# Mutating a minibinder against an MmcQ/YjbR family protein

The surface this binder covers combines aromatic side chains from loops and strands with a few positively charged lysines. It belongs to a DNA-binding protein of the MmcQ/YjbR family from Actinomycetes. All structures and changes in binding described here come from computation, not from measurement.

Target sequence: MTPEEVRDHALGKPGAHPDEPWEGDHVAKVVEKIFVFGLGGDSVGVKCGANRAEADEWLHQYPDDATVMAYTGRNGWNTLRIGGAIPDGEILEAIDTSYDLIVSKLPKSKRPS

Starting binder, 63 residues: MPAWKPALKGAVTNYLAGEISEEEGVKLSEKAVSKAEKPLQEEFKKLTGTMKSIVEFFKKLQQ

The binder's first helix lies against the target's W22, I34, F37 and Y71. The loop after it reaches the target's K47, W77 and K105, while the fourth helix meets the target's P21 and W22. Each round tests a mutation on the reference, meaning the best design so far, which is initially the starting binder.

## Round 1: S53A

Against the reference, the S53A variant ties on predicted affinity. Position 53 is in the binder's fourth helix, and neither serine nor alanine makes steady contact with the target. Removing the hydroxyl appears to matter little, and serine stays.

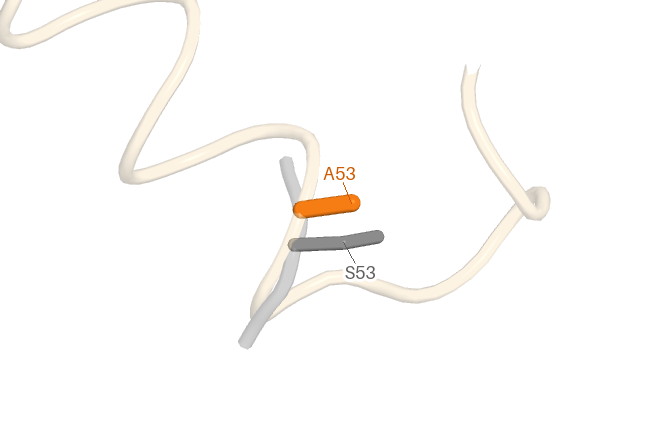
S53A has no target residue close enough to draw; close-ups show the old side chain in gray, the new in orange and target residues in blue. The close-ups each come from a single predicted structure, whose polar contacts are dashed; the text goes by what most predictions agree on, which may be fewer bonds.

## Round 2: A17R

Given A17R, predicted binding drops sharply. A17, at the end of the binder's first helix, rests against the target's F37 and W77. With arginine there is no reliable model of the complex, so its contacts are unknown. A space that suits a methyl group probably cannot take a long, charged side chain.

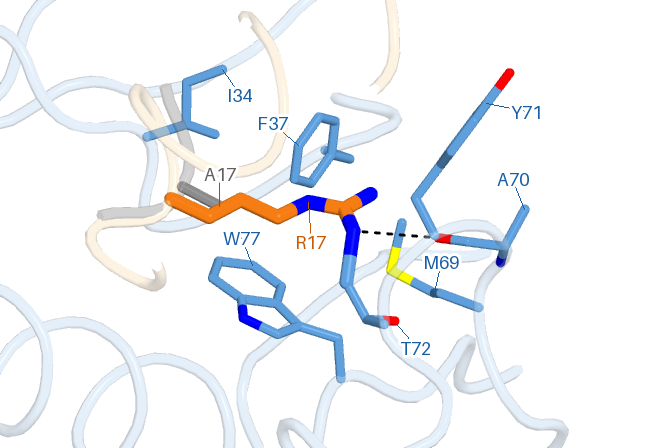
A17R is shown with target residues including I34, F37 and W77.

## Round 3: E19N

When E19N is applied, the hold on the target should weaken. From the loop after the binder's first helix, E19 forms salt bridges with the target's K47 and K105, packs against N75 and W77, and hydrogen-bonds to W77.

Asparagine keeps the N75 contact and the hydrogen bond but loses the salt bridges and the W77 packing. The backbone of the binder's G18 also loses its hydrogen bond to the target's K105. Both the missing charge and the shorter reach may contribute.

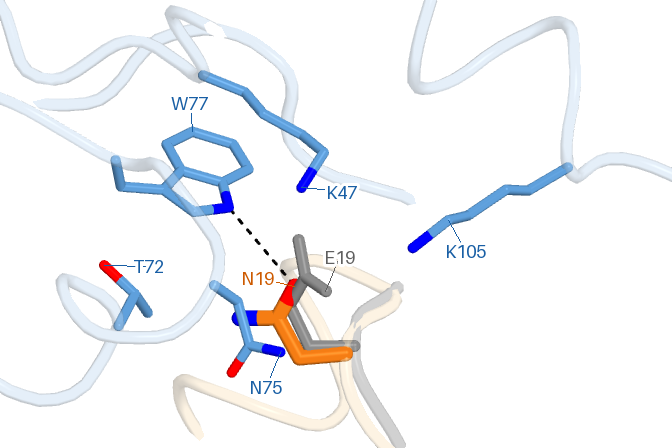
E19N is shown with the target's K47, N75, W77 and K105.

## Round 4: E19P

The E19P variant loses to the reference by a wide margin in predicted affinity. Of glutamate's contacts, proline retains only the packing against the target's N75, and the binder's G18 again loses its bond to K105. A new salt bridge between the binder's K9 and the target's D25 does not compensate. Proline has neither charge nor a hydrogen-bonding side chain, and its ring may also distort the loop.

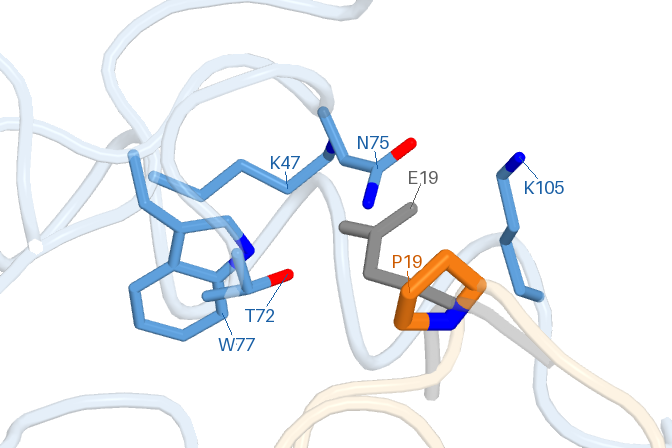
E19P is shown with the target's K47, N75, W77 and K105.

## Round 5: E19D

With E19D, computed binding drops. Aspartate preserves the salt bridges to the target's K47 and K105, the N75 contact and the hydrogen bond to W77, but no longer packs against W77. Nearby, the binder's N14 loses contact with the target's T72 and A17 with F37, while T13 gains W22.

Negative charge alone is therefore not enough. Glutamate's extra methylene probably lets it reach the lysines while keeping the neighboring helix well seated.

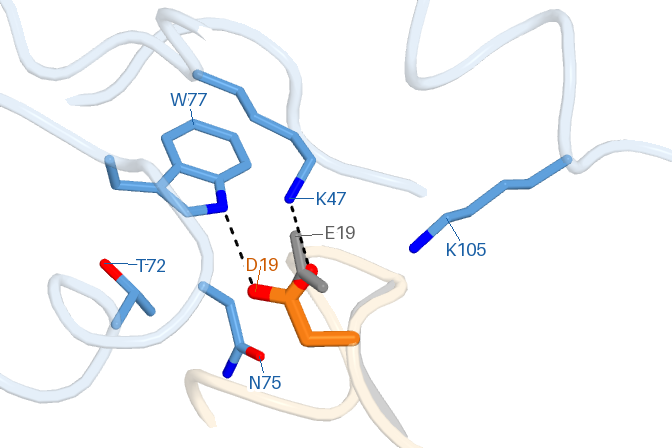
E19D is shown with the target's K47, N75, W77 and K105.

## Round 6: E19K

Applying E19K should weaken the interaction greatly. The complex cannot be modelled with confidence, so there are no new contacts to compare. A likely cause is repulsion, since a positive charge replaces the partner of the target's K47 and K105. The reference keeps glutamate.

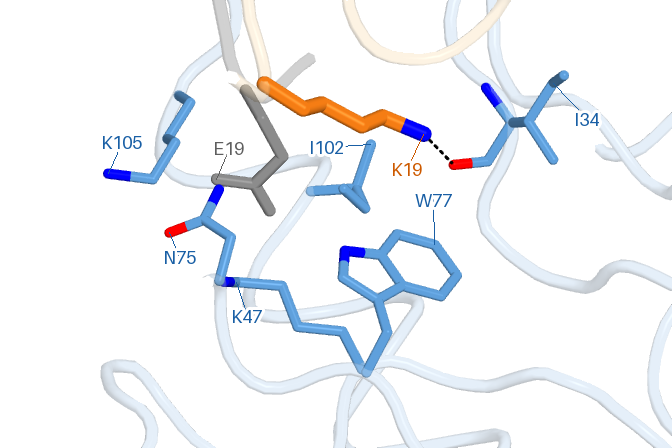
E19K is shown with target residues including K47, W77 and K105.

## Round 7: L16V

The L16V variant falls far behind the reference in predicted affinity. L16, in the binder's first helix, packs against the target's W22 and I34 and shares a backbone hydrogen bond with I34. Valine keeps its ties to I34 but loses W22, as does the binder's Q62. The shorter side chain may leave this hydrophobic space underfilled, and its branch near the backbone is less suited to a helix.

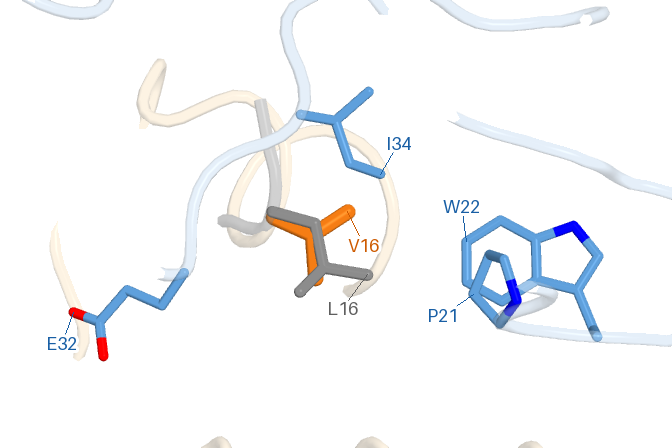
L16V is shown with the target's P21, W22, E32 and I34.

## Round 8: F58M

Given F58M, predicted binding stays level. Phenylalanine and methionine both pack against the target's W22 from the binder's fourth helix. This suggests that a sizeable nonpolar side chain is sufficient, with or without a ring. The reference keeps F58.

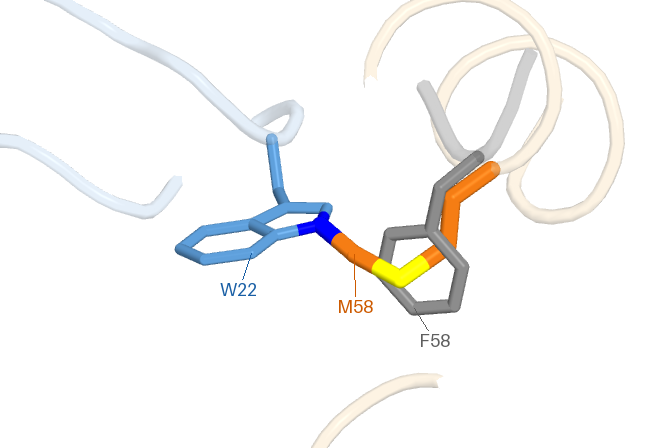
F58M is shown with the target's W22.

## Round 9: V26I

With V26I applied, binding should persist about unchanged. Position 26 lies in the binder's second helix and has no lasting contact with the target before or after. The added carbon brings nothing evident to the interface, and valine stays.

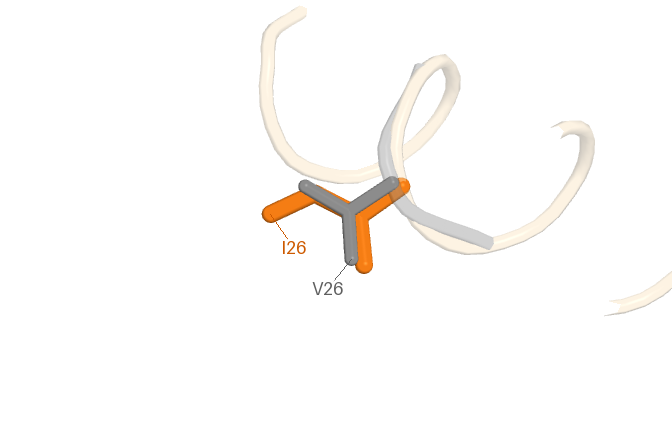
V26I is shown with no target residue near enough to draw.

## Round 10: N14D

Against the reference, N14D ties on predicted affinity. N14, in the binder's first helix, hydrogen-bonds to the backbone of the target's Y71 and packs against T72. Aspartate instead hydrogen-bonds to T72 and forms a salt bridge with the target's R74, while the binder's T13 gains contact with T72. One set of polar interactions seems to substitute for another, so the new salt bridge brings no net gain. N14 stays.

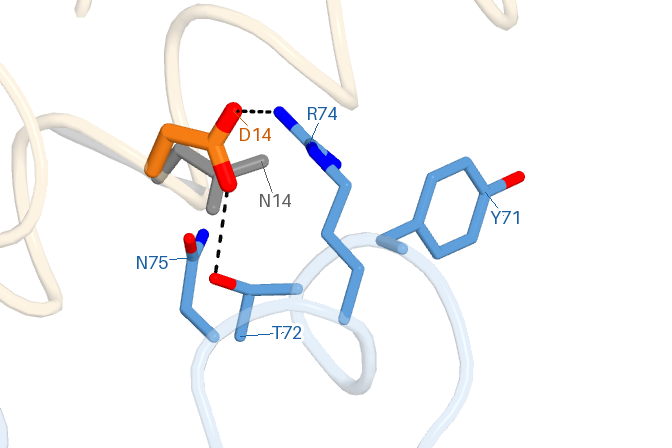
N14D is shown with the target's Y71, T72, R74 and N75.

## Round 11: P6S

Given P6S, predicted binding rises. Position 6 sits early in the binder's first helix, and both proline and serine only graze the target's Y71 here, so the contacts do not explain the gain. Serine may relax the helix or offer its hydroxyl to the tyrosine. The mutation is carried forward in the new reference.

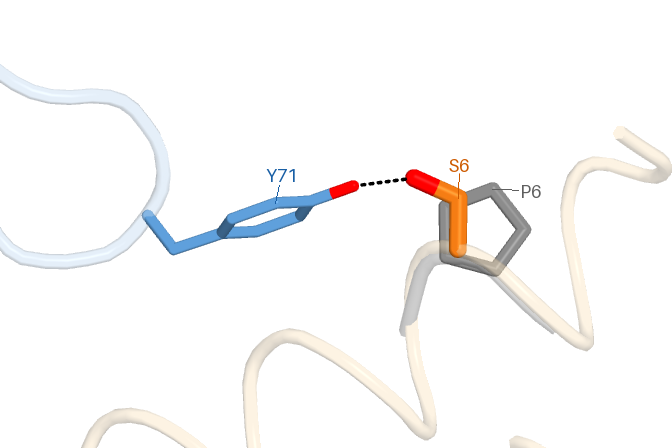
P6S is shown with the target's Y71.

## Round 12: T13A

When T13A is applied, affinity should remain about the same. T13, in the binder's first helix, packs against the target's F37 and Y71, whereas alanine only brushes these residues, W22 and T72. The binder's L16 also loses its packing against W22.

The thinner contacts do not account for a tie, although alanine's preference for helices may offset them. The result also suggests that losing the L16 contact with W22 is not the whole explanation for L16V. Threonine stays.

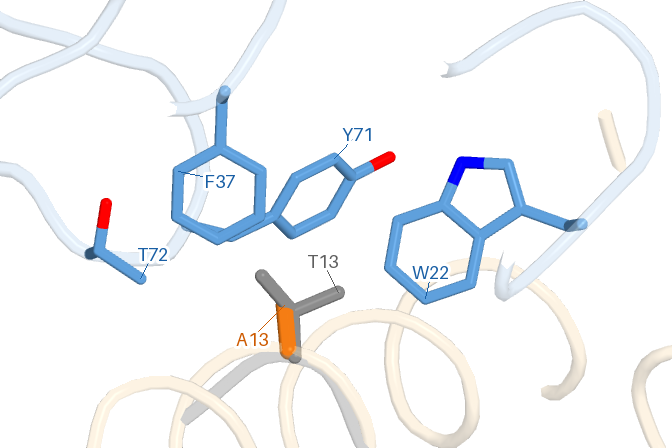
T13A is shown with the target's W22, F37, Y71 and T72.

## Round 13: Y15I

The Y15I variant loses heavily to the reference on predicted affinity. Tyrosine and isoleucine both hydrogen-bond through their backbone to the target's K33, so the contacts leave the loss unexplained. The tyrosine ring may support the binder's own fold, holding this part of the first helix in position.

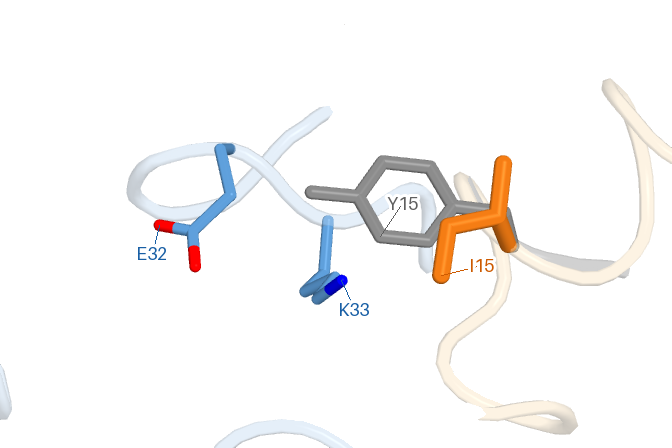
Y15I is shown with the target's E32 and K33.

## Round 14: A17G

With A17G, modelled binding drops. Alanine's packing against the target's F37 and W77 gives way to faint contact with I34, W77 and I102, and the binder's E19 stops packing against W77. The binder's T13 gains contact with the target's T72, and N14 gains hydrogen bonds to T72 and N75, but these do not make up the loss.

Glycine probably leaves a gap and loosens the end of the helix. Together with A17R, this points to a site that suits a small side chain better than a large one or none.

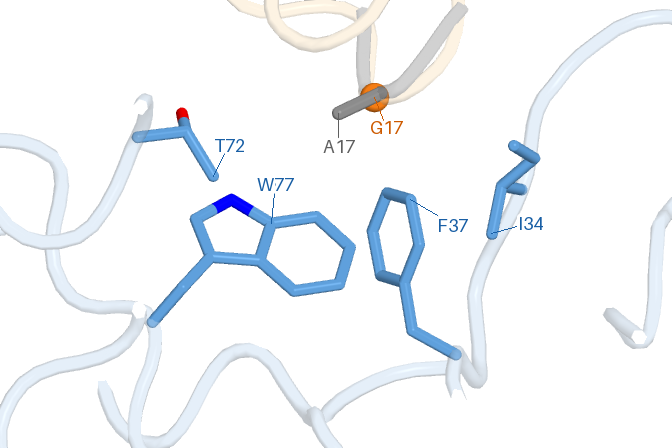
A17G is shown with the target's I34, F37, T72 and W77.

## Round 15: K27R

Applying K27R should leave binding much as it is. The mutation preserves a positive charge in the binder's second helix, where neither side chain steadily touches the target. Lysine stays.

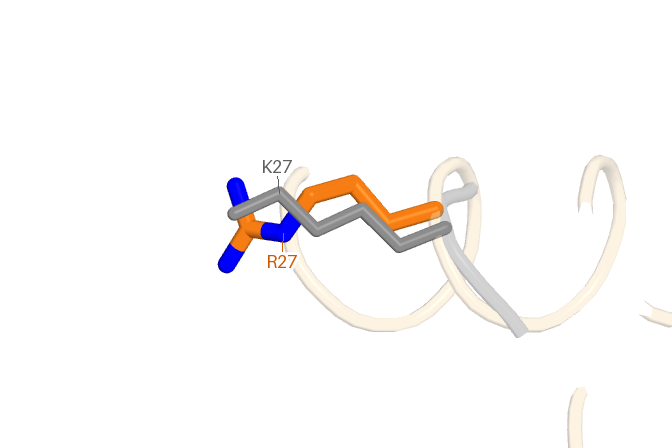
K27R is shown with no target residue close enough to include.

## Round 16: E30K

The E30K variant ties with the reference on predicted affinity. Neither residue makes steady target contact from this position in the binder's second helix. That probably explains why the charge reversal so costly at position 19 is tolerated here. Glutamate stays.

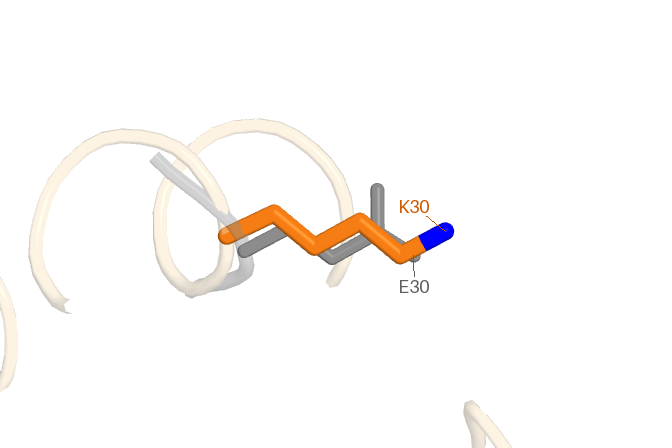
E30K is shown with no target residue in drawing range.

## Round 17: Q62M

Given Q62M, predicted binding rises. Both glutamine and methionine pack against the target's W22 from near the end of the binder's fourth helix. The partner is unchanged, but a flexible, nonpolar side chain probably suits the tryptophan ring better than a polar amide does. Q62M joins P6S in the reference.

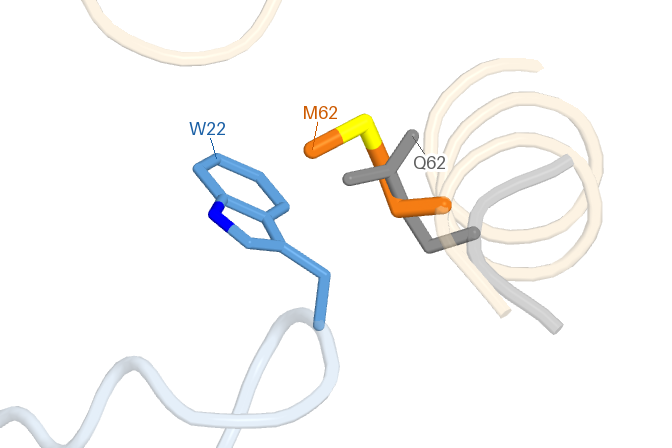
Q62M is shown with the target's W22.

## Round 18: L16F

When L16F is applied, binding should weaken sharply. Like valine, phenylalanine keeps the backbone hydrogen bond and packing with the target's I34 but loses leucine's contact with W22. Since smaller and larger hydrophobic residues both fare poorly, this position appears to depend on leucine's particular shape.

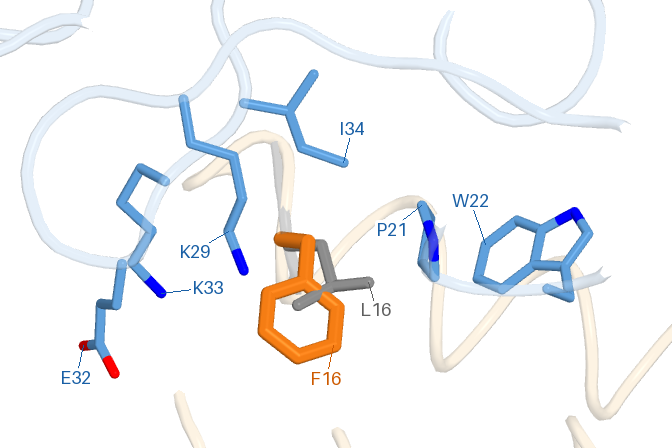
L16F is shown with target residues including W22, K33 and I34.

## Round 19: V12P

Against the reference, V12P loses by a large margin on predicted affinity. Proline still packs against the target's W22, as valine does, but the binder's M62 loses that contact while V55 gains it. Proline cannot donate a backbone hydrogen bond, so it probably bends the first helix and disturbs the packing around the tryptophan.

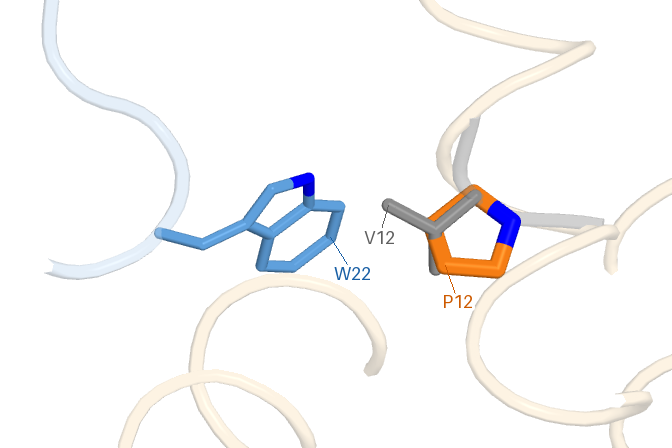
V12P is shown with the target's W22.

## The resulting design

The best design carries P6S and Q62M, and its predicted binding is far better than that of the starting binder.

Final sequence: MPAWKSALKGAVTNYLAGEISEEEGVKLSEKAVSKAEKPLQEEFKKLTGTMKSIVEFFKKLMQ

Its interface is modelled with confidence and retains the starting contacts. In this model the binder's S6 hydrogen-bonds to the target's Y71, a possible reason for the benefit of P6S, although that bond is not evident in round 11. The binder's K59 now packs against the target's W22 as well as P21.

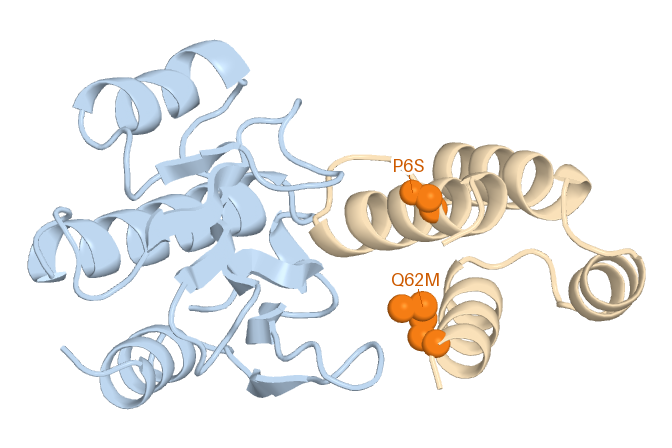
The final complex shows the target in pale blue, the binder in pale orange and the side chains of S6 and M62 as orange spheres.

## What this target wants from a binder

The predictions favor a nonpolar enclosure for the target's W22, built from the binder's V12, L16, phenylalanine or methionine at 58, and methionine rather than glutamine at 62. Leucine is preferred at 16, where it also meets the target's I34, and alanine at 17, against the target's F37 and W77. Binder position 19 favors glutamate, with the charge and length to pair with the target's K47 and K105 while lying against W77.

The predictions also favor serine over proline at binder position 6 and tyrosine over isoleucine at 15, for less certain reasons. Position 13 accepts threonine or alanine, and 14 accepts asparagine or aspartate. The mutations tried away from the interface, at 26, 27, 30 and 53, make little difference.

The changes they disfavor most are proline at 12 or 19, a positive charge at 17 or 19, valine or phenylalanine at 16, and isoleucine at 15. Glycine at 17 and the shorter asparagine or aspartate at 19 carry smaller but clear predicted costs.